Client: The target is a YolD-like family protein from Hymenobacteraceae: MQTYLNTIPIVEKEQIPALHFGKEDVLTDPEARKRRMWDLNRATSLGNVYQGKVEITFQTADGEQRRVDTTVWAVDEKYMTLKAGCSIPVTSIIGIEFF

My starting antibody Fv is: VH: QVQLVQSGAEVKKPGSSVKVSCKASGGSIDLDVISWVRQAPGQGLEWMGWIFPGFDITNYAQKFQGRVIITADESSNTAYMELNSLKSEDTAVYYCAKLSLLKGPTGTLFNAFVLNIWGQGTMVTVSS VL: DIVLTQTPLSLPVSLGDQASISCRSSQSLVNPFGNSSLHWYLQKPGQSPKLLIYKASTRYSGVPDRFSGSGSGTDFTLKISRVEAEDLGVYFCSQTLQGKPITFGAGTKLELK

Here is the predicted structure of the unmutated complex.
């Protein structure tokens, strides 16, 4: 488990449908984008096989960052789907932390 | 596509141990789960356990808990299954298999985890 | 553990026959998205199992359309519309319901009369 000293607020997954996301990818480095997708696929496997939680850091349209601790159920090229069925655009995801 | 190649057949005495290797090629094992399944002669399939190599998480079937050790070496892209305190009833073909995420035809929100890539099998014979 | 009961255990056929194999689960295999985590395999002599159908009814890549799967929840069926020589062997159902040990049916041997 990774302990994190920062001010990025944690939100509940039930709050996510009310959030608004930007259109541009928050990551500009192509290698960072590849690493993100690799981590998302690992998180999806963890969630489906082990029900393991991860922490997702993402950015809303206003430029603010938030974190959610949850199980990742599915991911495709556009969206990551969490437990309970809500989704975050892949392009709004900054990083994934594994416990 | 990932391919799984297993170590060769083994003949063992009761009370000894066996360690079977399963090398993946054509992809990394870190994205998926490696399961071990055995099949005694003329019998059905029996799941023994799995490992998720990237997280070093294992899960063992209750029947094998305490006798089986499943490991992986990410640098060699190889998974291992060690079965201890062998008995004659452990005579079987041992398979490694990849538990893979298979997407729906339209990229739907739900994917299925399925044993879709199997090694060729390793015959382990336990006899005195 | 989830028990999968296959019937029949042996199914003699003539080439060209329709074949039907049943798999019954001791508990529901429906996941939160409404799909059943039930899969079908064919194992020919001396070979590893090969995936035919996953999620009860989705054909795996390269599987001929004479194979079809149906059912949901606890009762599932694999059908072969016209049996060919390449279809002979042992058929297994298997489940991968999240959070449960993986289990297999005992198998159904499809063989010539």
């Amino acid at each position: 488990m990774q302990t994190y000293l920062n001010t990025i607020p944690i939100v509940e997954k039930e709050q996510i449908p009310a959030l608004h996301f930007g259109k541009e990818d928050v990551l500009t480095d192509p290698e960072a984008r590849k690493r993100r997708m690799w981590d998302l696929n690992r998180a999806t496997s963890l969630g489906n096989v082990y029900q393991g939680k991860v922490e997702i850091t993402f950015q809303t349209a206003d430029g603010e960052q938030r974190r959610v601790d949850t199980t990742v159920w599915a991911v495709d090229e556009k969206y990551m789907t969490l437990k309970a069925g809500c989704s975050i655009p892949v392009t709004s995801i900054i990083g994934i932390e594994f416990f | 596509q990932v391919q799984l190649v297993q170590s060769g057949a083994e003949v063992k005495k009761p009370g000894s141990s066996v360690k079977v290797s399963c090398k993946a090629s054509g992809g990394s094992i870190d994205l998926d789960v490696i399961s071990w399944v055995r099949q005694a002669p003329g019998q059905g399939l029996e799941w023994m356990g799995w490992i998720f190599p990237g997280f070093d998480i294992t899960n063992y079937a209750q029947k094998f808990q305490g006798r089986v050790i499943i490991t992986a070496d990410e640098s060699s892209n190889t998974a291992y299954m060690e079965l201890n305190s062998l008995k004659s009833e452990d005579t079987a073909v041992y398979y490694c298999a990849k538990l893979s995420l298979l997407k729906g035809p339209t990229g739907t929100l739900f994917n299925a985890f399925v044993l879709n890539i199997w090694g060729q099998g390793t015959m382990v014979t336990v006899s005195s | 553990d989830i028990v999968l009961t296959q019937t029949p255990l042996s199914l003699p056929v003539s080439l060209g026959d329709q074949a039907s194999i049943s798999c019954r689960s001791s508990q529901s295999l429906v996941n939160p998205f409404g799909n059943s985590s039930l899969h079908w395999y064919l194992q020919k002599p001396g070979q590893s199992p090969k995936l035919l159908i996953y999620k009860a009814s989705t054909r795996y890549s390269g599987v001929p359309d004479r194979f079809s799967g149906s059912g949901s929840g606890t009762d599932f069926t694999l059908k072969i519309s016209r049996v060919e020589a390449e279809d002979l062997g042992v058929y297994f159902c298997s489940q991968t319901l999240q959070g449960k040990p993986i289990t297999f049916g005992a198998g159904t041997k499809l063989e010539l009369k």

How does it sit?

Consultant: Every structure and outcome here is a computed prediction, with no lab measurement behind it. Numbering is sequential along each chain; H: and L: mark the antibody's heavy and light chains, and unprefixed residues are the target's.

The antibody mainly covers the helical stretch from Trp38 to Tyr50. CDR-H1 meets Trp38, Arg42 and Val49, while CDR-H2 lies along Arg42, Ser45, Leu46, Val49 and Tyr50. CDR-H3 reaches Thr44, Ser45, Asn48, Val49 and the strand residue Thr81. CDR-L1 rests on Trp73, and L:Gln98 hydrogen-bonds to the Gly47 backbone.

Client: Briefly, what does H:L31M/H:V33P do to predicted binding?

Consultant: Improves it, making this the current lead. In CDR-H1, H:Met31 keeps leucine's contacts with Trp38 and Arg42, adds Asn41, and hydrogen-bonds through the backbone to Ser45. H:Pro33 covers Val49 as valine does. New hydrogen bonds also link H:Asp30 to Arg42 and H:Asp32 to Ser45. Flexible methionine and rigid proline may settle the loop, but their shares can't be separated.

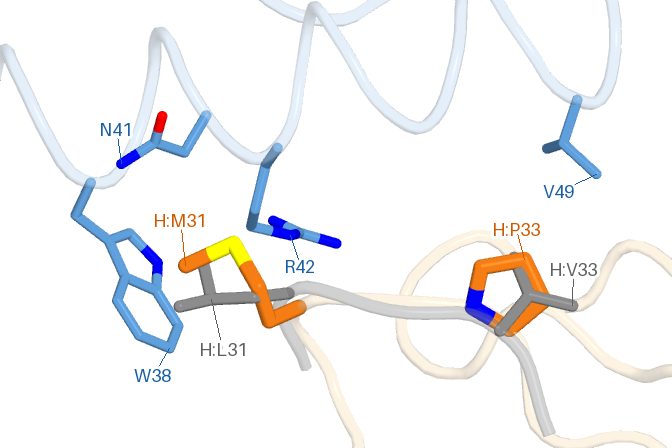
H:L31M/H:V33P beside Trp38, Asn41, Arg42 and Val49, with old side chains gray, new ones orange and target residues blue. Only one of the repeated predictions is pictured each time, with dashes for its possible hydrogen bonds; the text follows the consensus of the predictions, so the two can differ.

Client: Which way does predicted affinity move with H:I57L?

Consultant: It stays put. Either isomer at this CDR-H2 position rests against Tyr50, so the branching seems unimportant. The lead stands.

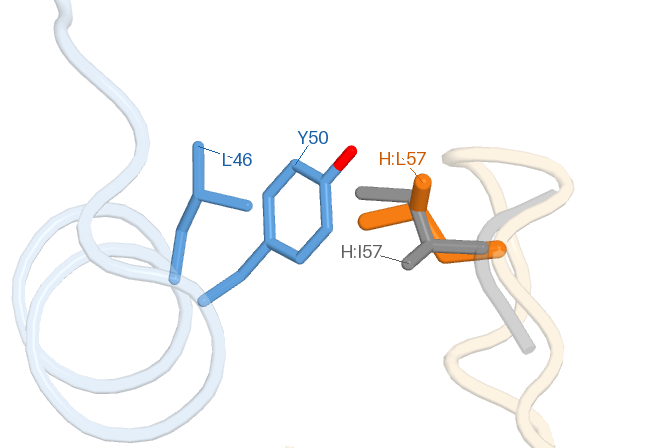
H:I57L near Leu46 and Tyr50.

Client: Does L:F33I show enhanced predicted affinity over the current lead?

Consultant: No, comparable, so it isn't kept. The CDR-L1 phenylalanine lies against Trp73, whereas isoleucine only grazes it and H:Asn111 picks up Ala74. That aromatic pairing looks dispensable.

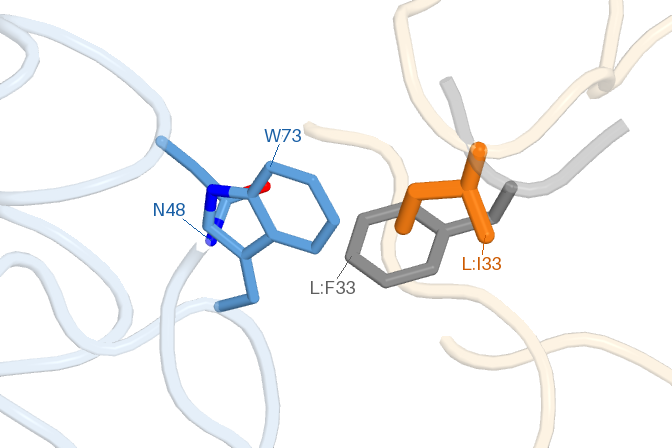
L:F33I near Asn48 and Trp73.

Client: True or false: H:M31F/H:D32W would boost predicted affinity.

Consultant: False; it falls sharply. H:Phe31 retains Trp38, Arg42 and the backbone bond to Ser45 but misses Asn41. H:Trp32 gives up aspartate's hydrogen bond and scarcely reaches Ser45, and H:Asp30 loses its bond to Arg42. Bulky rings probably suit this partly polar patch poorly, though neither swap can be blamed alone.

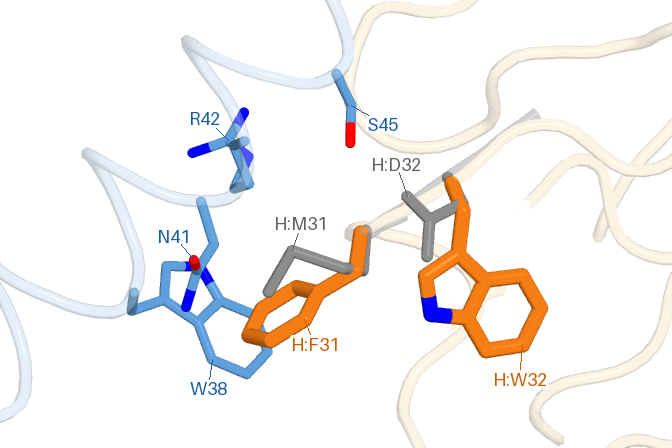
H:M31F/H:D32W beside Trp38, Asn41, Arg42 and Ser45.

Client: Is modelled binding better after H:F52L, or not?

Consultant: It's worse. In CDR-H2, phenylalanine spans Ser45, Leu46 and Val49; leucine misses Val49. Other heavy-chain contacts with Arg42 and Thr44 vanish, although L:Pro32 gains Trp73. The broad ring may help seat the neighbouring loops.

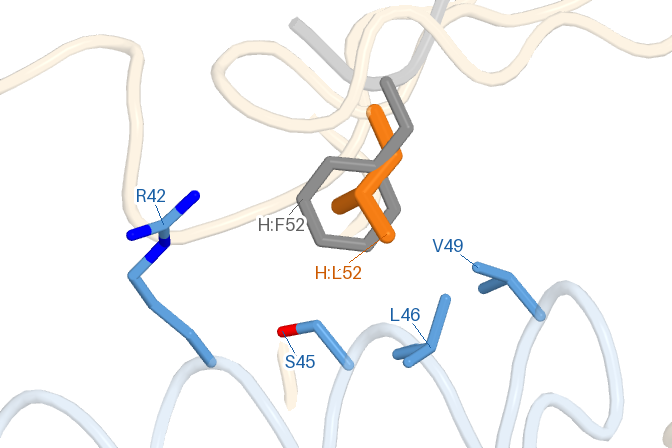
H:F52L beside Arg42, Ser45, Leu46 and Val49.

Client: What is H:L101V expected to do to binding?

Consultant: Improve it, so it joins the lead. Leucine at this CDR-H3 position touches only Thr44, while valine nestles against Thr44, Ser45 and Asn48. L:Gln98 also gains a hydrogen bond to Gln51. The shorter side chain plausibly fits closer to the helix.

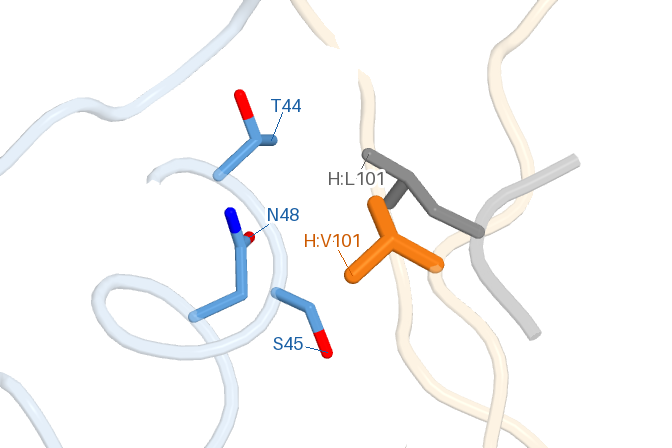
H:L101V beside Thr44, Ser45 and Asn48.

Client: Where does computed affinity go with H:L99V?

Consultant: Downward. This CDR-H3 leucine reaches Val49, which valine hardly manages, and H:Val101 slips off Thr44. Here the extra length seems necessary for hydrophobic contact.

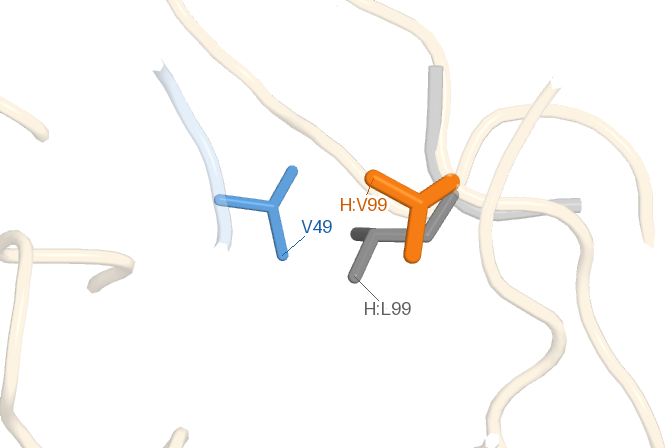
H:L99V near Val49.

Client: Is H:W50Q predicted to bind more tightly than the current lead?

Consultant: Yes, and it's carried forward. The CDR-H2 tryptophan presses on Val49 and Tyr50; glutamine instead hydrogen-bonds to Tyr50. H:Phe52 and H:Asn59 close in on that tyrosine, the asparagine adding a hydrogen bond, although H:Asp30 loses its bond to Arg42. A slimmer, polar residue apparently makes room for Tyr50 while satisfying its hydroxyl.

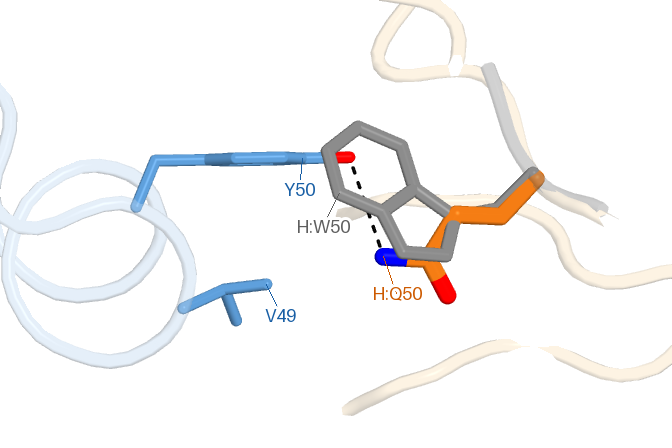
H:W50Q beside Val49 and Tyr50.

Client: True or false: H:D30L would raise modelled affinity.

Consultant: False; it stays level, and the lead is unchanged. Aspartate and leucine both lean on Trp38 from CDR-H1, so the charge looks unnecessary. H:Leu109 and H:Asn111 gain contact with Trp73, while L:Gln98 loses its bond to Gly47.

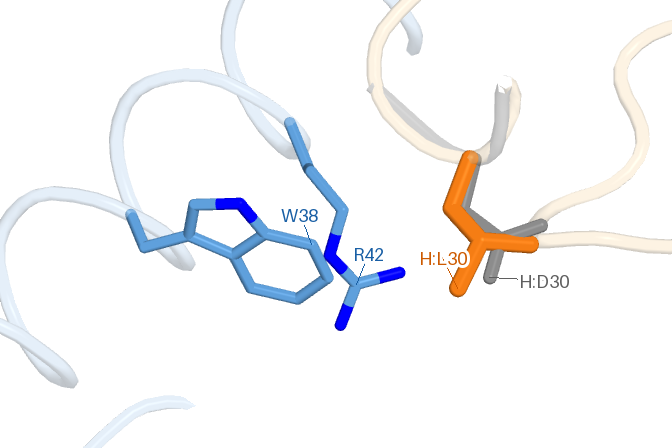
H:D30L near Trp38 and Arg42.

Client: Is predicted binding any better after H:F110I?

Consultant: No, about the same, so phenylalanine stays. Neither residue at this CDR-H3 position makes lasting contact with the target, which probably explains the indifference.

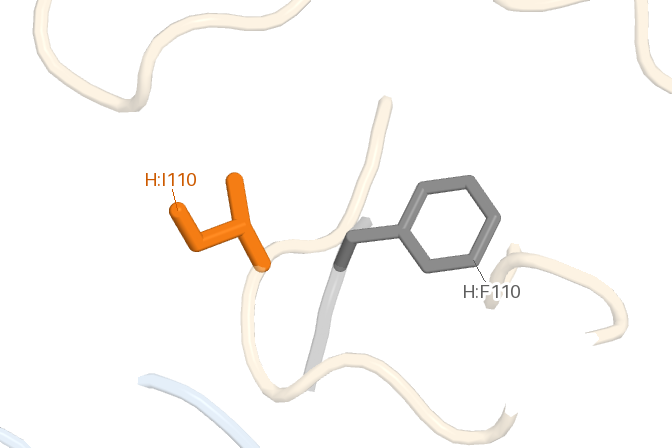
H:F110I with the old binder laid onto the new pose and no target residue close enough to draw.

Client: In short, H:P33R/H:F55Y and predicted binding?

Consultant: Badly impaired. In the lead, H:Pro33 covers Val49, and H:Phe55 in CDR-H2 lies against Arg42, Leu46 and Phe98. The variant has no reliable placement, so its contacts are unknown. A long, charged arginine could be awkward beside Val49, but tyrosine's added hydroxyl may also contribute.

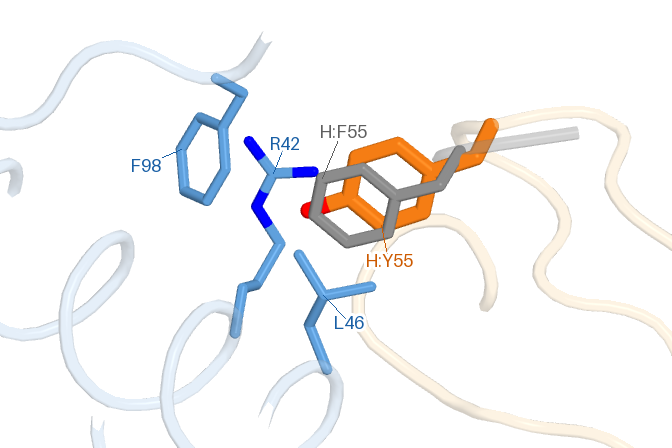
H:F55Y near Arg42, Leu46 and Phe98, with the variant laid onto the earlier design's pose.

Client: Which direction does expected affinity take with H:L109A?

Consultant: Neither, and the lead stands. Shortening this CDR-H3 leucine removes its contact with Thr81, while L:Phe33 gains Asn48. The Thr81 contact appears to be worth little.

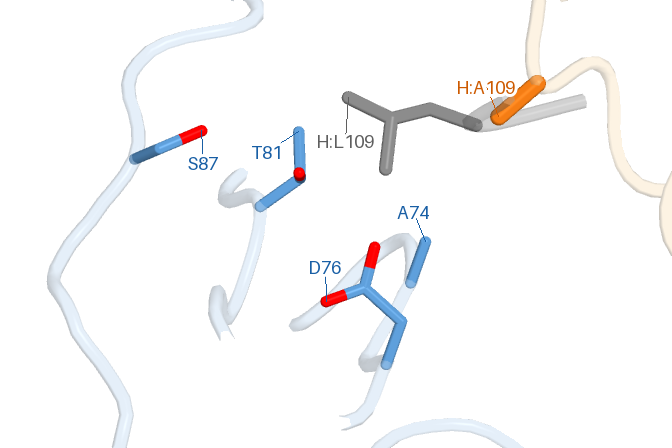
H:L109A near Ala74, Asp76 and Thr81.

Client: Does H:V101A enhance computed affinity over the current lead?

Consultant: No, it diminishes it. Valine in this lead sits against Asn48; alanine has no stable contact, and H:Leu109 leaves Thr81. With leucine also poorer, the site seems to favor an intermediate size.

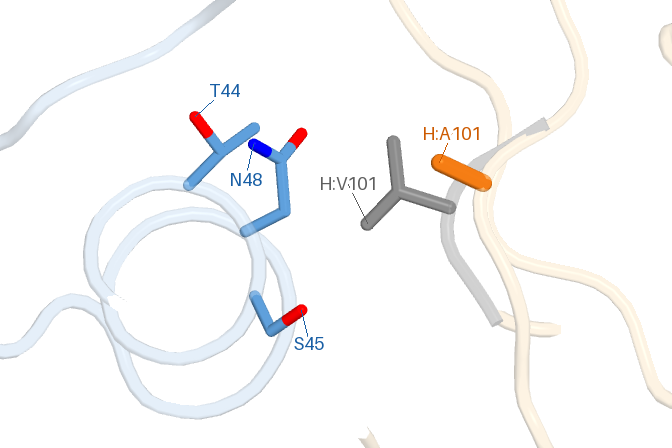
H:V101A near Thr44, Ser45 and Asn48.

Client: True or false: H:F113L would strengthen predicted binding.

Consultant: False; it holds level, so the swap isn't adopted. Leucine covers Asn48 and Val49 from CDR-H3 as phenylalanine does, suggesting a ring is optional. Asn48 gains a hydrogen bond from H:Asn111 and contact with L:Phe33, while L:Gln98 loses its bond to Gly47.

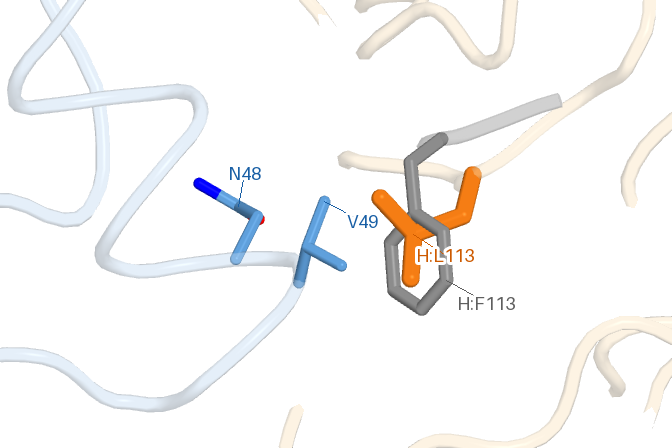
H:F113L beside Asn48 and Val49.

Client: Is modelled binding better with H:S28N/H:N111Y, or not?

Consultant: Worse. In CDR-H1, serine and asparagine alike only skim Trp38. In CDR-H3, H:Asn111 hydrogen-bonds to the Trp73 backbone, whereas tyrosine rests on Ala74 instead. Losing that bond is a plausible cause, but this round doesn't isolate it.

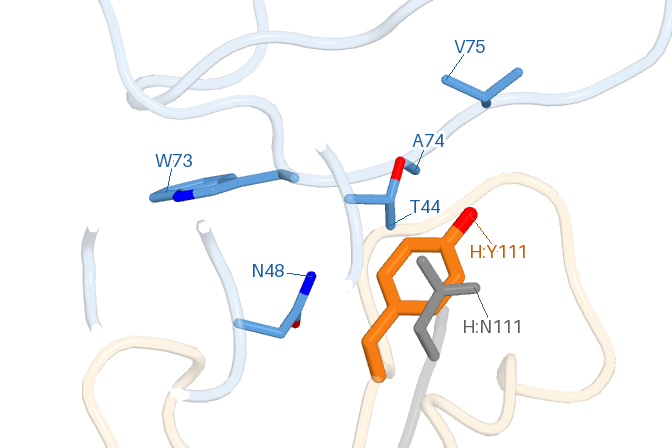
H:N111Y near Asn48, Trp73, Ala74 and Val75.

Client: Briefly, how does H:P33G affect expected binding?

Consultant: It impairs it greatly. Glycine loses proline's contact with Val49. H:Phe52 shifts onto Val49 and abandons Ser45 and Leu46, and new contacts from H:Gly54 and L:Phe33 don't compensate. Glycine probably leaves a gap and loosens CDR-H1.

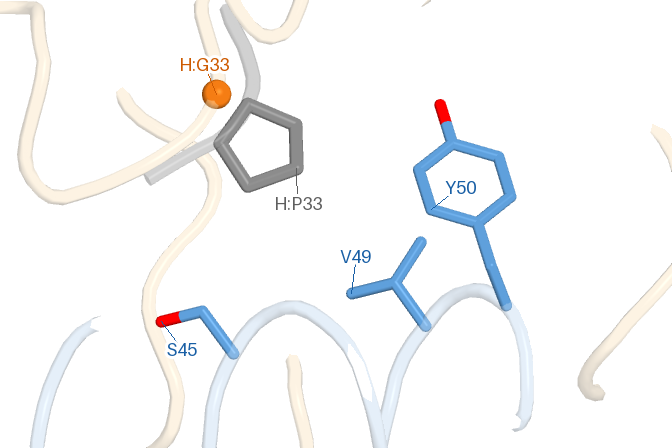
H:P33G near Ser45, Val49 and Tyr50.

Client: Which way does H:F55H send predicted affinity?

Consultant: Down. Histidine keeps Leu46 and Phe98 but loses phenylalanine's contact with Arg42, even though H:Gly54 gains a backbone hydrogen bond to that arginine. A smaller, more polar ring likely suits this largely hydrophobic patch less well.

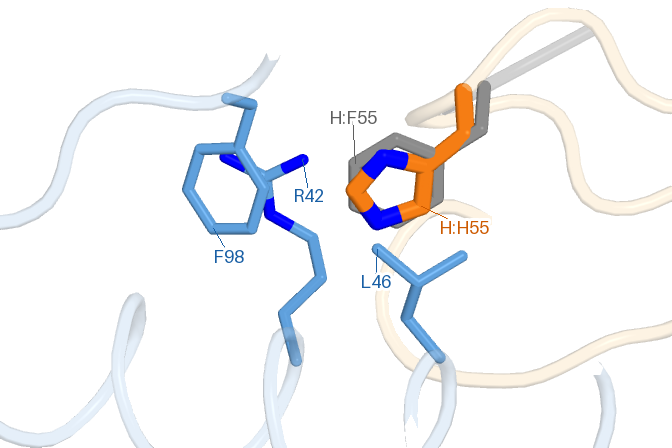
H:F55H beside Arg42, Leu46 and Phe98.

Client: Does H:L109S show higher modelled affinity than the current lead?

Consultant: No, it's comparable and isn't kept. Serine gives up Thr81 and just brushes Ala74, while L:Gln98 loses its bond to Gly47. As with alanine, this position seems tolerant.

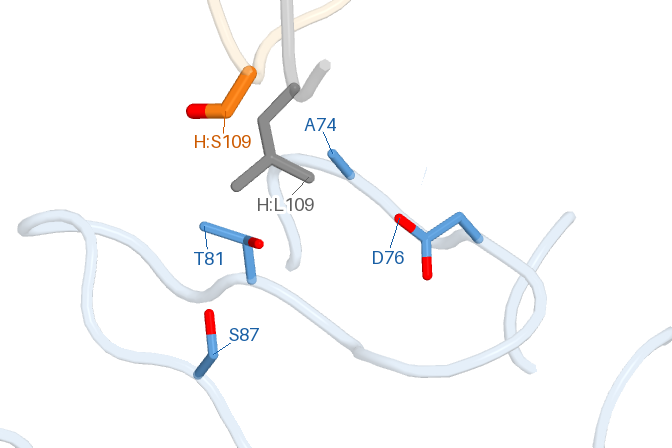
H:L109S near Ala74, Asp76 and Thr81.

Client: Which design is best overall?

Consultant: The one carrying H:L31M/H:V33P/H:W50Q/H:L101V: VH: QVQLVQSGAEVKKPGSSVKVSCKASGGSIDMDPISWVRQAPGQGLEWMGQIFPGFDITNYAQKFQGRVIITADESSNTAYMELNSLKSEDTAVYYCAKLSVLKGPTGTLFNAFVLNIWGQGTMVTVSS VL: DIVLTQTPLSLPVSLGDQASISCRSSQSLVNPFGNSSLHWYLQKPGQSPKLLIYKASTRYSGVPDRFSGSGSGTDFTLKISRVEAEDLGVYFCSQTLQGKPITFGAGTKLELK

It is predicted to bind far better than the start, with moderate confidence in the modelled interface.

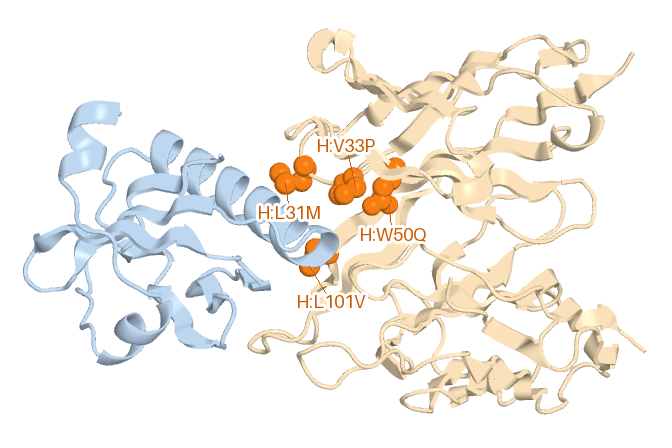
The whole final complex, with the target pale blue, the binder pale orange and side chains that differ from the start as orange spheres.

Client: So what does this target want from a binder?

Consultant: The predictions favor a close fit along Trp38 to Tyr50. In CDR-H1, that means H:Met31 along the helix, H:Asp32 hydrogen-bonding to Ser45 and H:Pro33 against Val49. In CDR-H2, they favor phenylalanines at H:52 and H:55 around Leu46, with polar H:Gln50 and H:Asn59 engaging Tyr50. CDR-H3 does best with leucine's reach at H:99 and compact valine at H:101, and H:Asn111 may be worth keeping for its bond to the Trp73 backbone.

H:30, H:57, H:109, H:110, H:113 and L:33 tolerate the swaps tried, without predicted gain. The predictions argue against glycine at H:33, paired bulky aromatics at H:31 and H:32, the H:P33R/H:F55Y combination, and shrinking H:Phe52, H:Phe55, H:Leu99 or H:Val101.